Nanobody substitutions against Spongiibacter CheD

The target is the probable chemoreceptor glutamine deamidase CheD from Spongiibacter.

Target sequence: MNTGRSPTSGVYRQPRREPCDEYPNIHRHWDSSHGVFAARVLPGQYYVTDRPDEMISTLLGSCIAACIRDPAVRVGGLNHFMLPDGEGDLDGLASRYGVHAMEHLINDILKRGGRRDRLEIKLFGGGRILSGLSDVGEKNIRFVREFIRVEGYGITAEDLGGEFSRKIHYFPATGRVLVKRLPASRANEVVQEEVCYERSIRKTAVSDDIELFD

Starting nanobody, numbered sequentially rather than by an antibody scheme: QVQLVESGGGSVQAGGSLRLSCAASGYTSSIVTMGWFRQAPGKEREGVAALRTRSGNTYYADSVKGRFTVSLDNAKNTVYLQMNSLKPEDTALYYCAATDWEDSDSEPLFYFDYWGQGTQVTVSA

All structures and outcomes here are computed predictions about the binding interface, not measurements.

1. The first variant makes the substitution Y27R in the binder's CDR1, where the tyrosine rests against target P183. The modelled interaction is essentially unchanged, and the starting design remains the incumbent, the best design so far. The arginine only grazes P183, which suggests that the contact between the aromatic ring and the proline contributes little.

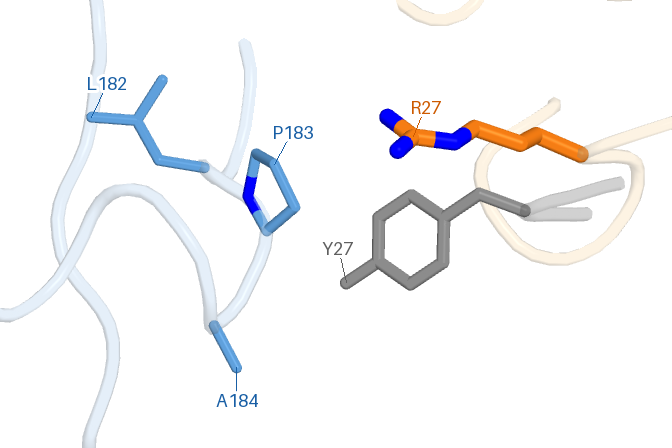
Y27R beside target L182, P183 and A184, with the old side chain in gray, the new one in orange and target residues in blue. In every panel, a dashed line is a polar contact in that particular model; the discussion ignores those that don't recur across predictions.

2. S106G removes the side chain of a CDR3 serine that has no lasting contact with the target. The modelled interface improves, and this variant becomes the incumbent. The glycine makes no lasting contact either, but its neighbours adjust: binder L109 meets target L178, and binder S104 trades its hydrogen bond to target K122 for packing against target F124. Glycine allows backbone angles that are difficult for serine, so the gain may come from a more comfortable loop shape.

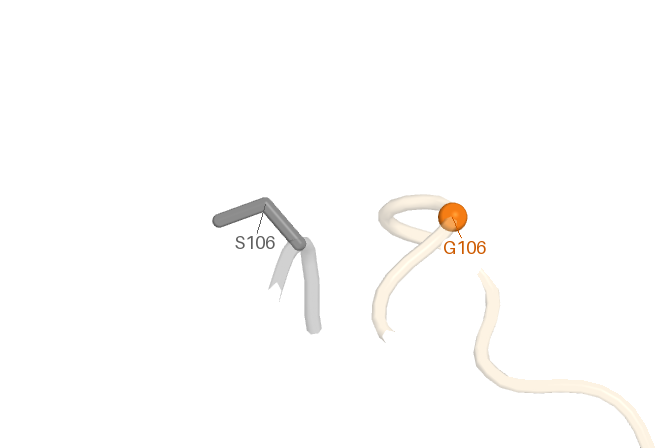
S106G, with the old binder laid onto the new pose and no target residue near enough to draw.

3. E107D shortens the next CDR3 residue, a glutamate with no consistent target partner, while keeping its charge. The modelled interaction gets stronger, and E107D joins S106G in the incumbent. The aspartate only brushes target R176, but the pose shifts. Binder D105 packs against R176 and forms a salt bridge with it, and binder S104 recovers its hydrogen bond to target K122. Binder Y27 and S104 lose their packing against target P183 and F124 respectively, and binder D100 loses its salt bridge to target K180. The benefit is probably indirect, through better placement of S104 and D105.

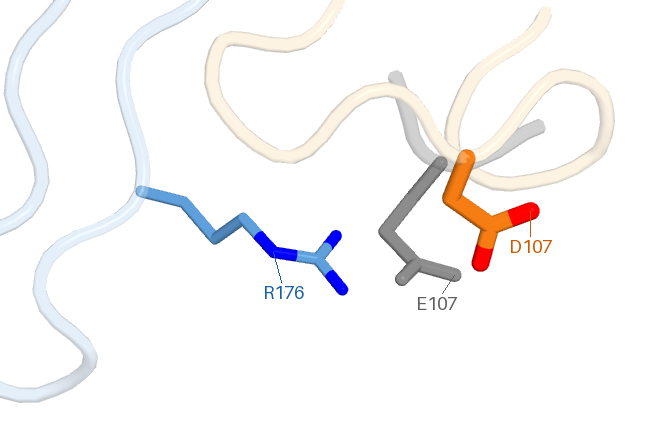
E107D shown with target R176.

4. Y27K/E102D/D107R alters CDR1 and CDR3 together. In the incumbent, Y27 lightly touches target P183 and D107 target R176, while E102 forms a backbone hydrogen bond with target V179 and lies near the similarly charged target D159. The modelled interface deteriorates, so none of the substitutions is kept. K27 has no regular partner, D102 keeps both the backbone bond and the acidic neighbour, and R107 still skims R176. Binder P108 gains a backbone hydrogen bond to R176, but binder D105 loses its hold on that arginine, and binder S104 exchanges target K122 for F124. A positive charge beside R176 could explain the disruption, though its effect cannot be separated from the other substitutions.

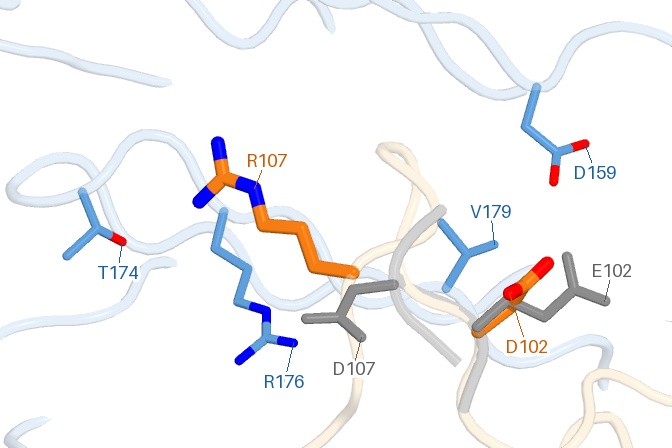
E102D and D107R with target D159, T174, R176 and V179.

5. T33I puts a larger, nonpolar side chain at a CDR1 position that does not engage the target. The modelled interaction stays about level, and the incumbent stands. I33 also stays clear of the target. Elsewhere, binder D100 regains its salt bridge to target K180 and binder D103 stops packing against target R176, changes that may be minor or may offset each other.

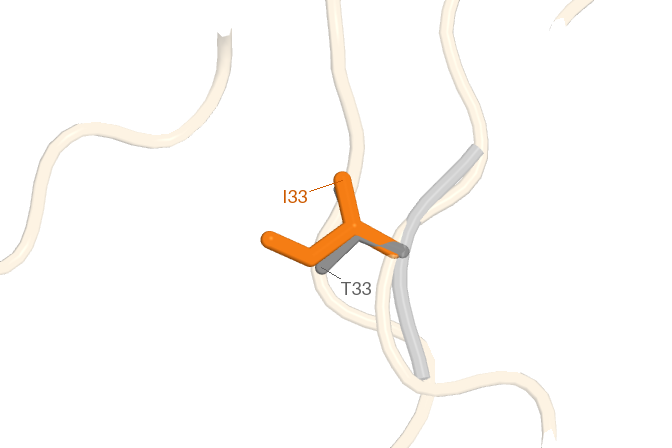
T33I, with no target residue close enough to be shown.

6. E102W replaces the CDR3 glutamate that pairs its backbone with target V179 and sits near target D159. The result is a weaker modelled interaction, and E102 is retained. The tryptophan preserves the backbone bond, removes the pairing of like charges and packs against target F124 and V179. The salt bridge from binder D100 to target K180 also returns, while binder R54 loses its packing against target R181. These mostly attractive changes do not readily explain the outcome; the bulky ring may be hard to accommodate without disturbing the fit elsewhere.

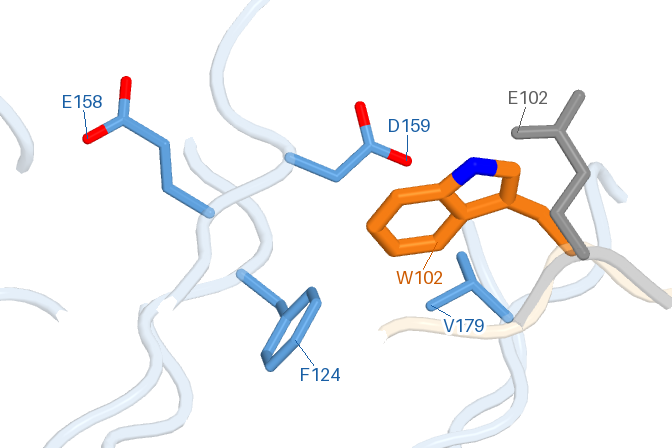
E102W with target F124, E158, D159 and V179.

7. F110I swaps a CDR3 ring that lies against target R176 and L178 for a branched aliphatic side chain. This makes no appreciable difference to the modelled interface, and the incumbent keeps F110. The isoleucine packs against R176 but no longer against L178, so this position appears to tolerate a smaller hydrophobic residue.

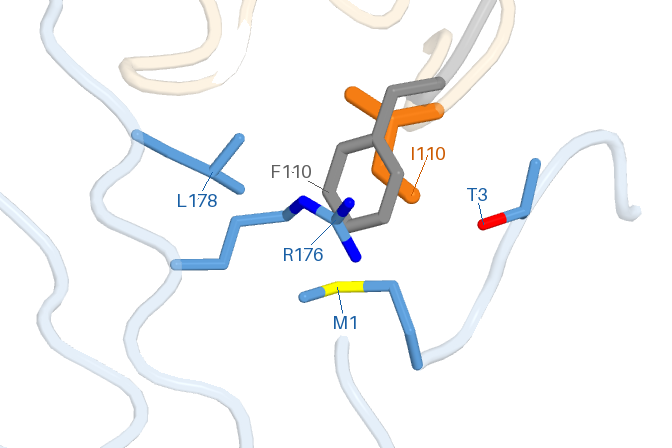
F110I with target M1, T3, R176 and L178.

8. W101F/G106V/L109A combines three CDR3 substitutions. W101 lies against target K167, H169, L178, V179 and K180, whereas G106 and L109 have no persistent target contact in the incumbent. The modelled interface deteriorates sharply, and the variant is dropped. The binder cannot be placed reliably, so there are no new contacts to interpret. A smaller ring at 101 may cover the target's strands less well, and valine may restrict the loop where glycine had helped, but this variant cannot apportion the loss.

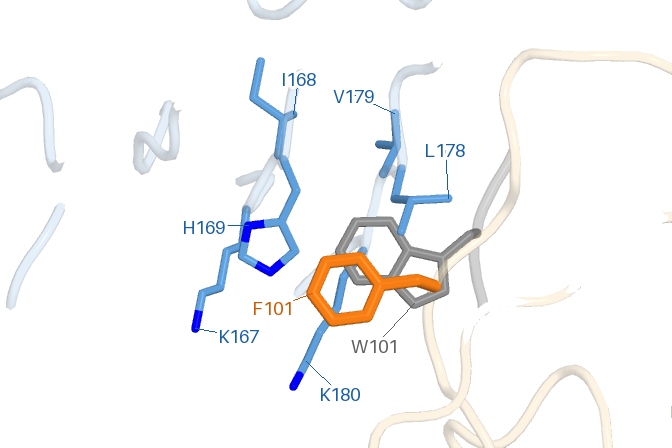
W101F with target K167, I168, H169, L178, V179 and K180.

9. Y111L replaces a CDR3 tyrosine that hydrogen-bonds to target H34 and packs against both H34 and target L178. The modelled interaction gets weaker, leaving the incumbent in place. Leucine keeps the L178 contact but loses H34, and a restored salt bridge between binder D100 and target K180 does not compensate. The tyrosine's long, polar aromatic side chain probably matters because it spans the gap between a target strand and the loop bearing H34.

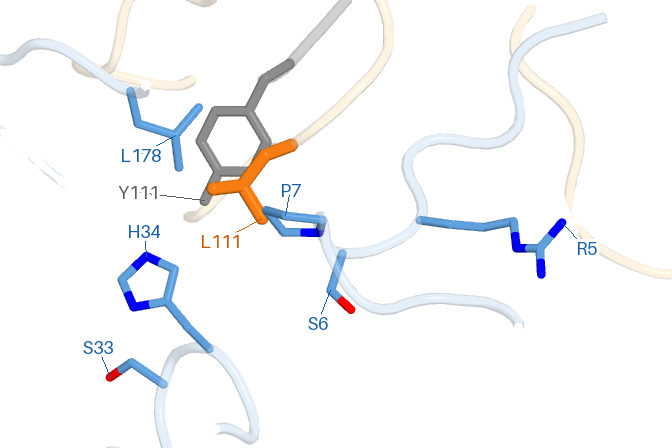
Y111L with target R5, S6, P7, S33, H34 and L178.

10. D100A/D103G/S104R removes two acids from CDR3 and adds a base. D100 rests on target K180, D103 packs and forms a salt bridge with target R176, and S104 hydrogen-bonds to target K122 and to the backbone of target V177. The modelled interaction becomes far weaker, and nothing is carried forward. In a shifted pose, A100 still meets K180, but G103 gives up R176 and only skims target V177 and L178. R104 keeps the bond between backbones, loses the serine's other hydrogen bonds, and reaches target F124, V179 and D159, forming a salt bridge with the last. Binder F110 and R54 lose their packing, while binder Y27 and Y111 pick up target P183 and R5 respectively. A more positive loop likely suits this basic surface poorly, although no substitution is tested alone.

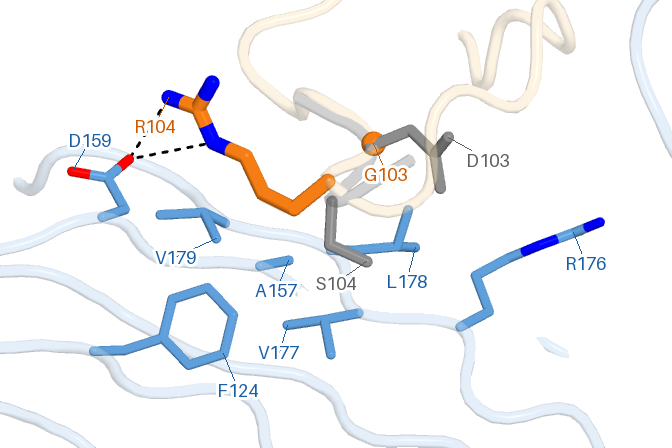
S104R and D103G with target F124, A157, D159, R176, V177, L178 and V179.

11. L109A, now by itself, trims a CDR3 leucine that holds no steady contact with the target. The modelled interface deteriorates, so the leucine stays. The pose moves, and the A109 backbone hydrogen-bonds to target R176. Binder D100, S104 and Y111 gain interactions with target K180, F124 and S33 respectively, but binder D105 stops packing against R176 and binder R54 against target R181. The leucine may support the shape of the loop, which would let it matter without touching the target.

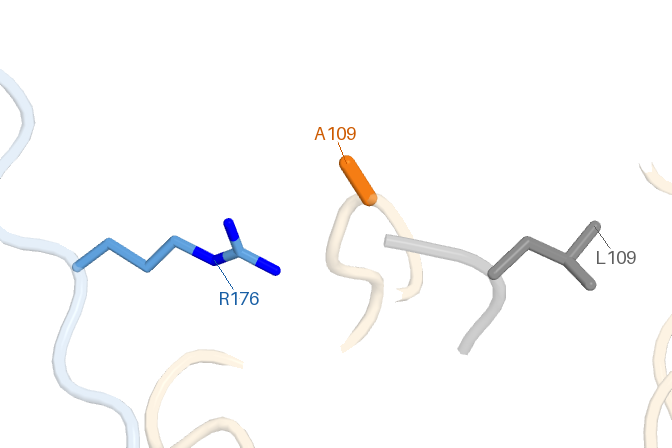
L109A and target R176, with the old binder laid onto the new pose.

12. T99E/W101F/F112S changes two CDR3 residues without regular target partners, T99 and F112, along with the tryptophan that covers target K167, H169 and L178 through K180. A large deterioration of the modelled interface follows, and the incumbent is unchanged. The prediction yields no trustworthy placement of the binder. W101F is shared with variant 8, which makes it a natural suspect, but a new charge at 99 or the loss of the ring at 112 could also unsettle the loop.

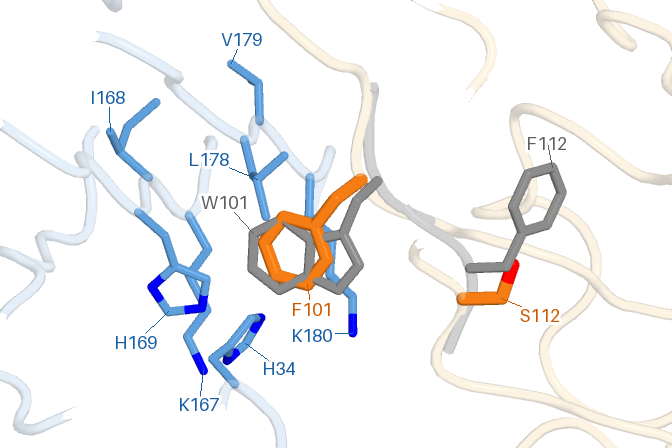
W101F and F112S with target H34, K167, I168, H169, L178, V179 and K180.

13. D100E/F110Y/F112Y lengthens one CDR3 acid and adds a hydroxyl to two CDR3 rings. D100 contacts target K180, F110 lies against target R176 and L178, and F112 has no settled partner. The modelled interaction gets stronger, and all three substitutions enter the incumbent. E100 and Y110 keep their predecessors' partners, and Y112 just reaches target T3. The nearly unchanged contacts do not explain the gain. Longer reach or more polar ring edges may suit the charged surroundings, but the credit belongs to the set.

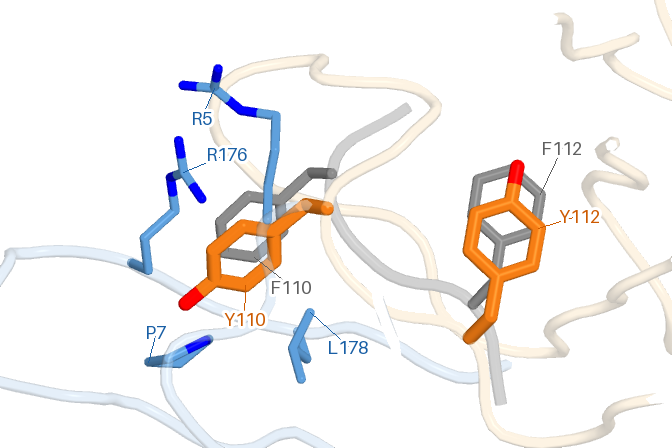
F110Y and F112Y with target R5, P7, R176 and L178.

14. N57S shortens a polar CDR2 residue that has no sustained contact with the target. The modelled interface is much the same, and the substitution is not adopted. The serine likewise finds no partner, consistent with a position outside the binding surface.

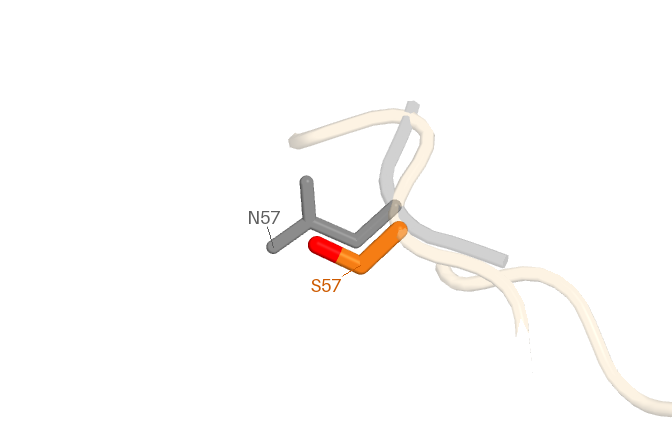
N57S, with no target residue near enough to appear.

15. Y111L is applied to the updated incumbent, in which the CDR3 tyrosine packs against target H34 and L178 without the earlier hydrogen bond. Again the modelled interaction weakens, and Y111 is kept. Leucine holds L178 and gains target R5 but loses H34. New contacts near the target's N terminus, from binder F37 to T3 and from binder L109 and W115 to G4, do not make up the difference. Together with variant 9, this suggests that packing against H34 is valuable even without a hydrogen bond.

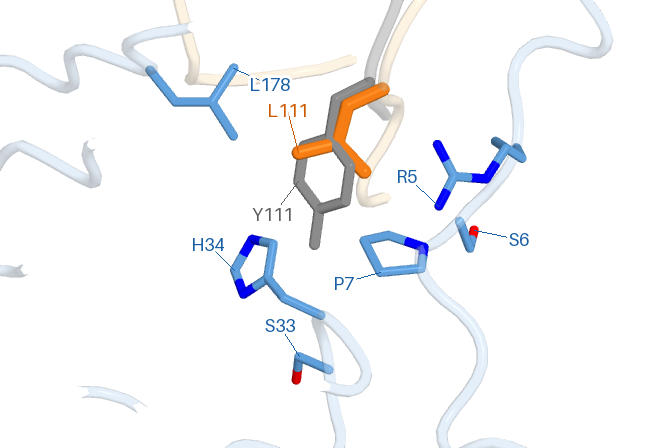
Y111L among target R5, S6, P7, S33, H34 and L178.

The best design overall is variant 13, which carries D100E/S106G/E107D/F110Y/F112Y. Its modelled interaction is far stronger than that of the starting design, and its interface is predicted with confidence.

Final sequence: QVQLVESGGGSVQAGGSLRLSCAASGYTSSIVTMGWFRQAPGKEREGVAALRTRSGNTYYADSVKGRFTVSLDNAKNTVYLQMNSLKPEDTALYYCAATEWEDSDGDPLYYYDYWGQGTQVTVSA

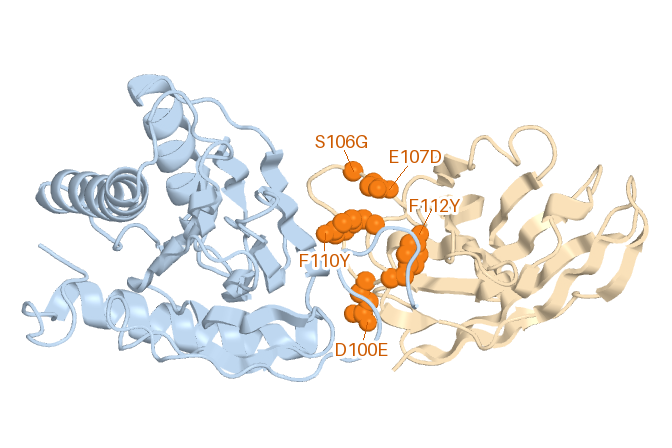
The whole final complex, with the target in pale blue, the binder in pale orange and side chains that differ from the start as orange spheres.

The predictions favor a binder whose CDR3 runs along the target strand from R176 to K180, with the backbones of binder E102 and S104 hydrogen-bonded to target V179 and V177. Acidic side chains complement this basic surface: binder D103 and D105 pair with target R176, D105 also pairs with target K122, and E100 rests against target K180. A small polar serine at binder position 104 adds a hydrogen bond to K122. Aromatic residues supply much of the packing, with binder W101 spread over target K167, H169 and L178 through K180, and binder Y111 linking target H34 and L178. Binder position 110 is more tolerant, and tyrosine there is favored in combination with E100 and Y112. Behind the contacts, binder G106, D107 and L109 are preferred, probably for the loop shape they allow.

On the binder, the predictions disfavor tryptophan at 102, alanine at 109 and leucine at 111. Shrinking W101 or making CDR3 more positive also looks risky, though that evidence comes only from combined substitutions. An added contact is not enough by itself: the salt bridge from binder position 100 to target K180 appears in several variants whose modelled interaction is weaker.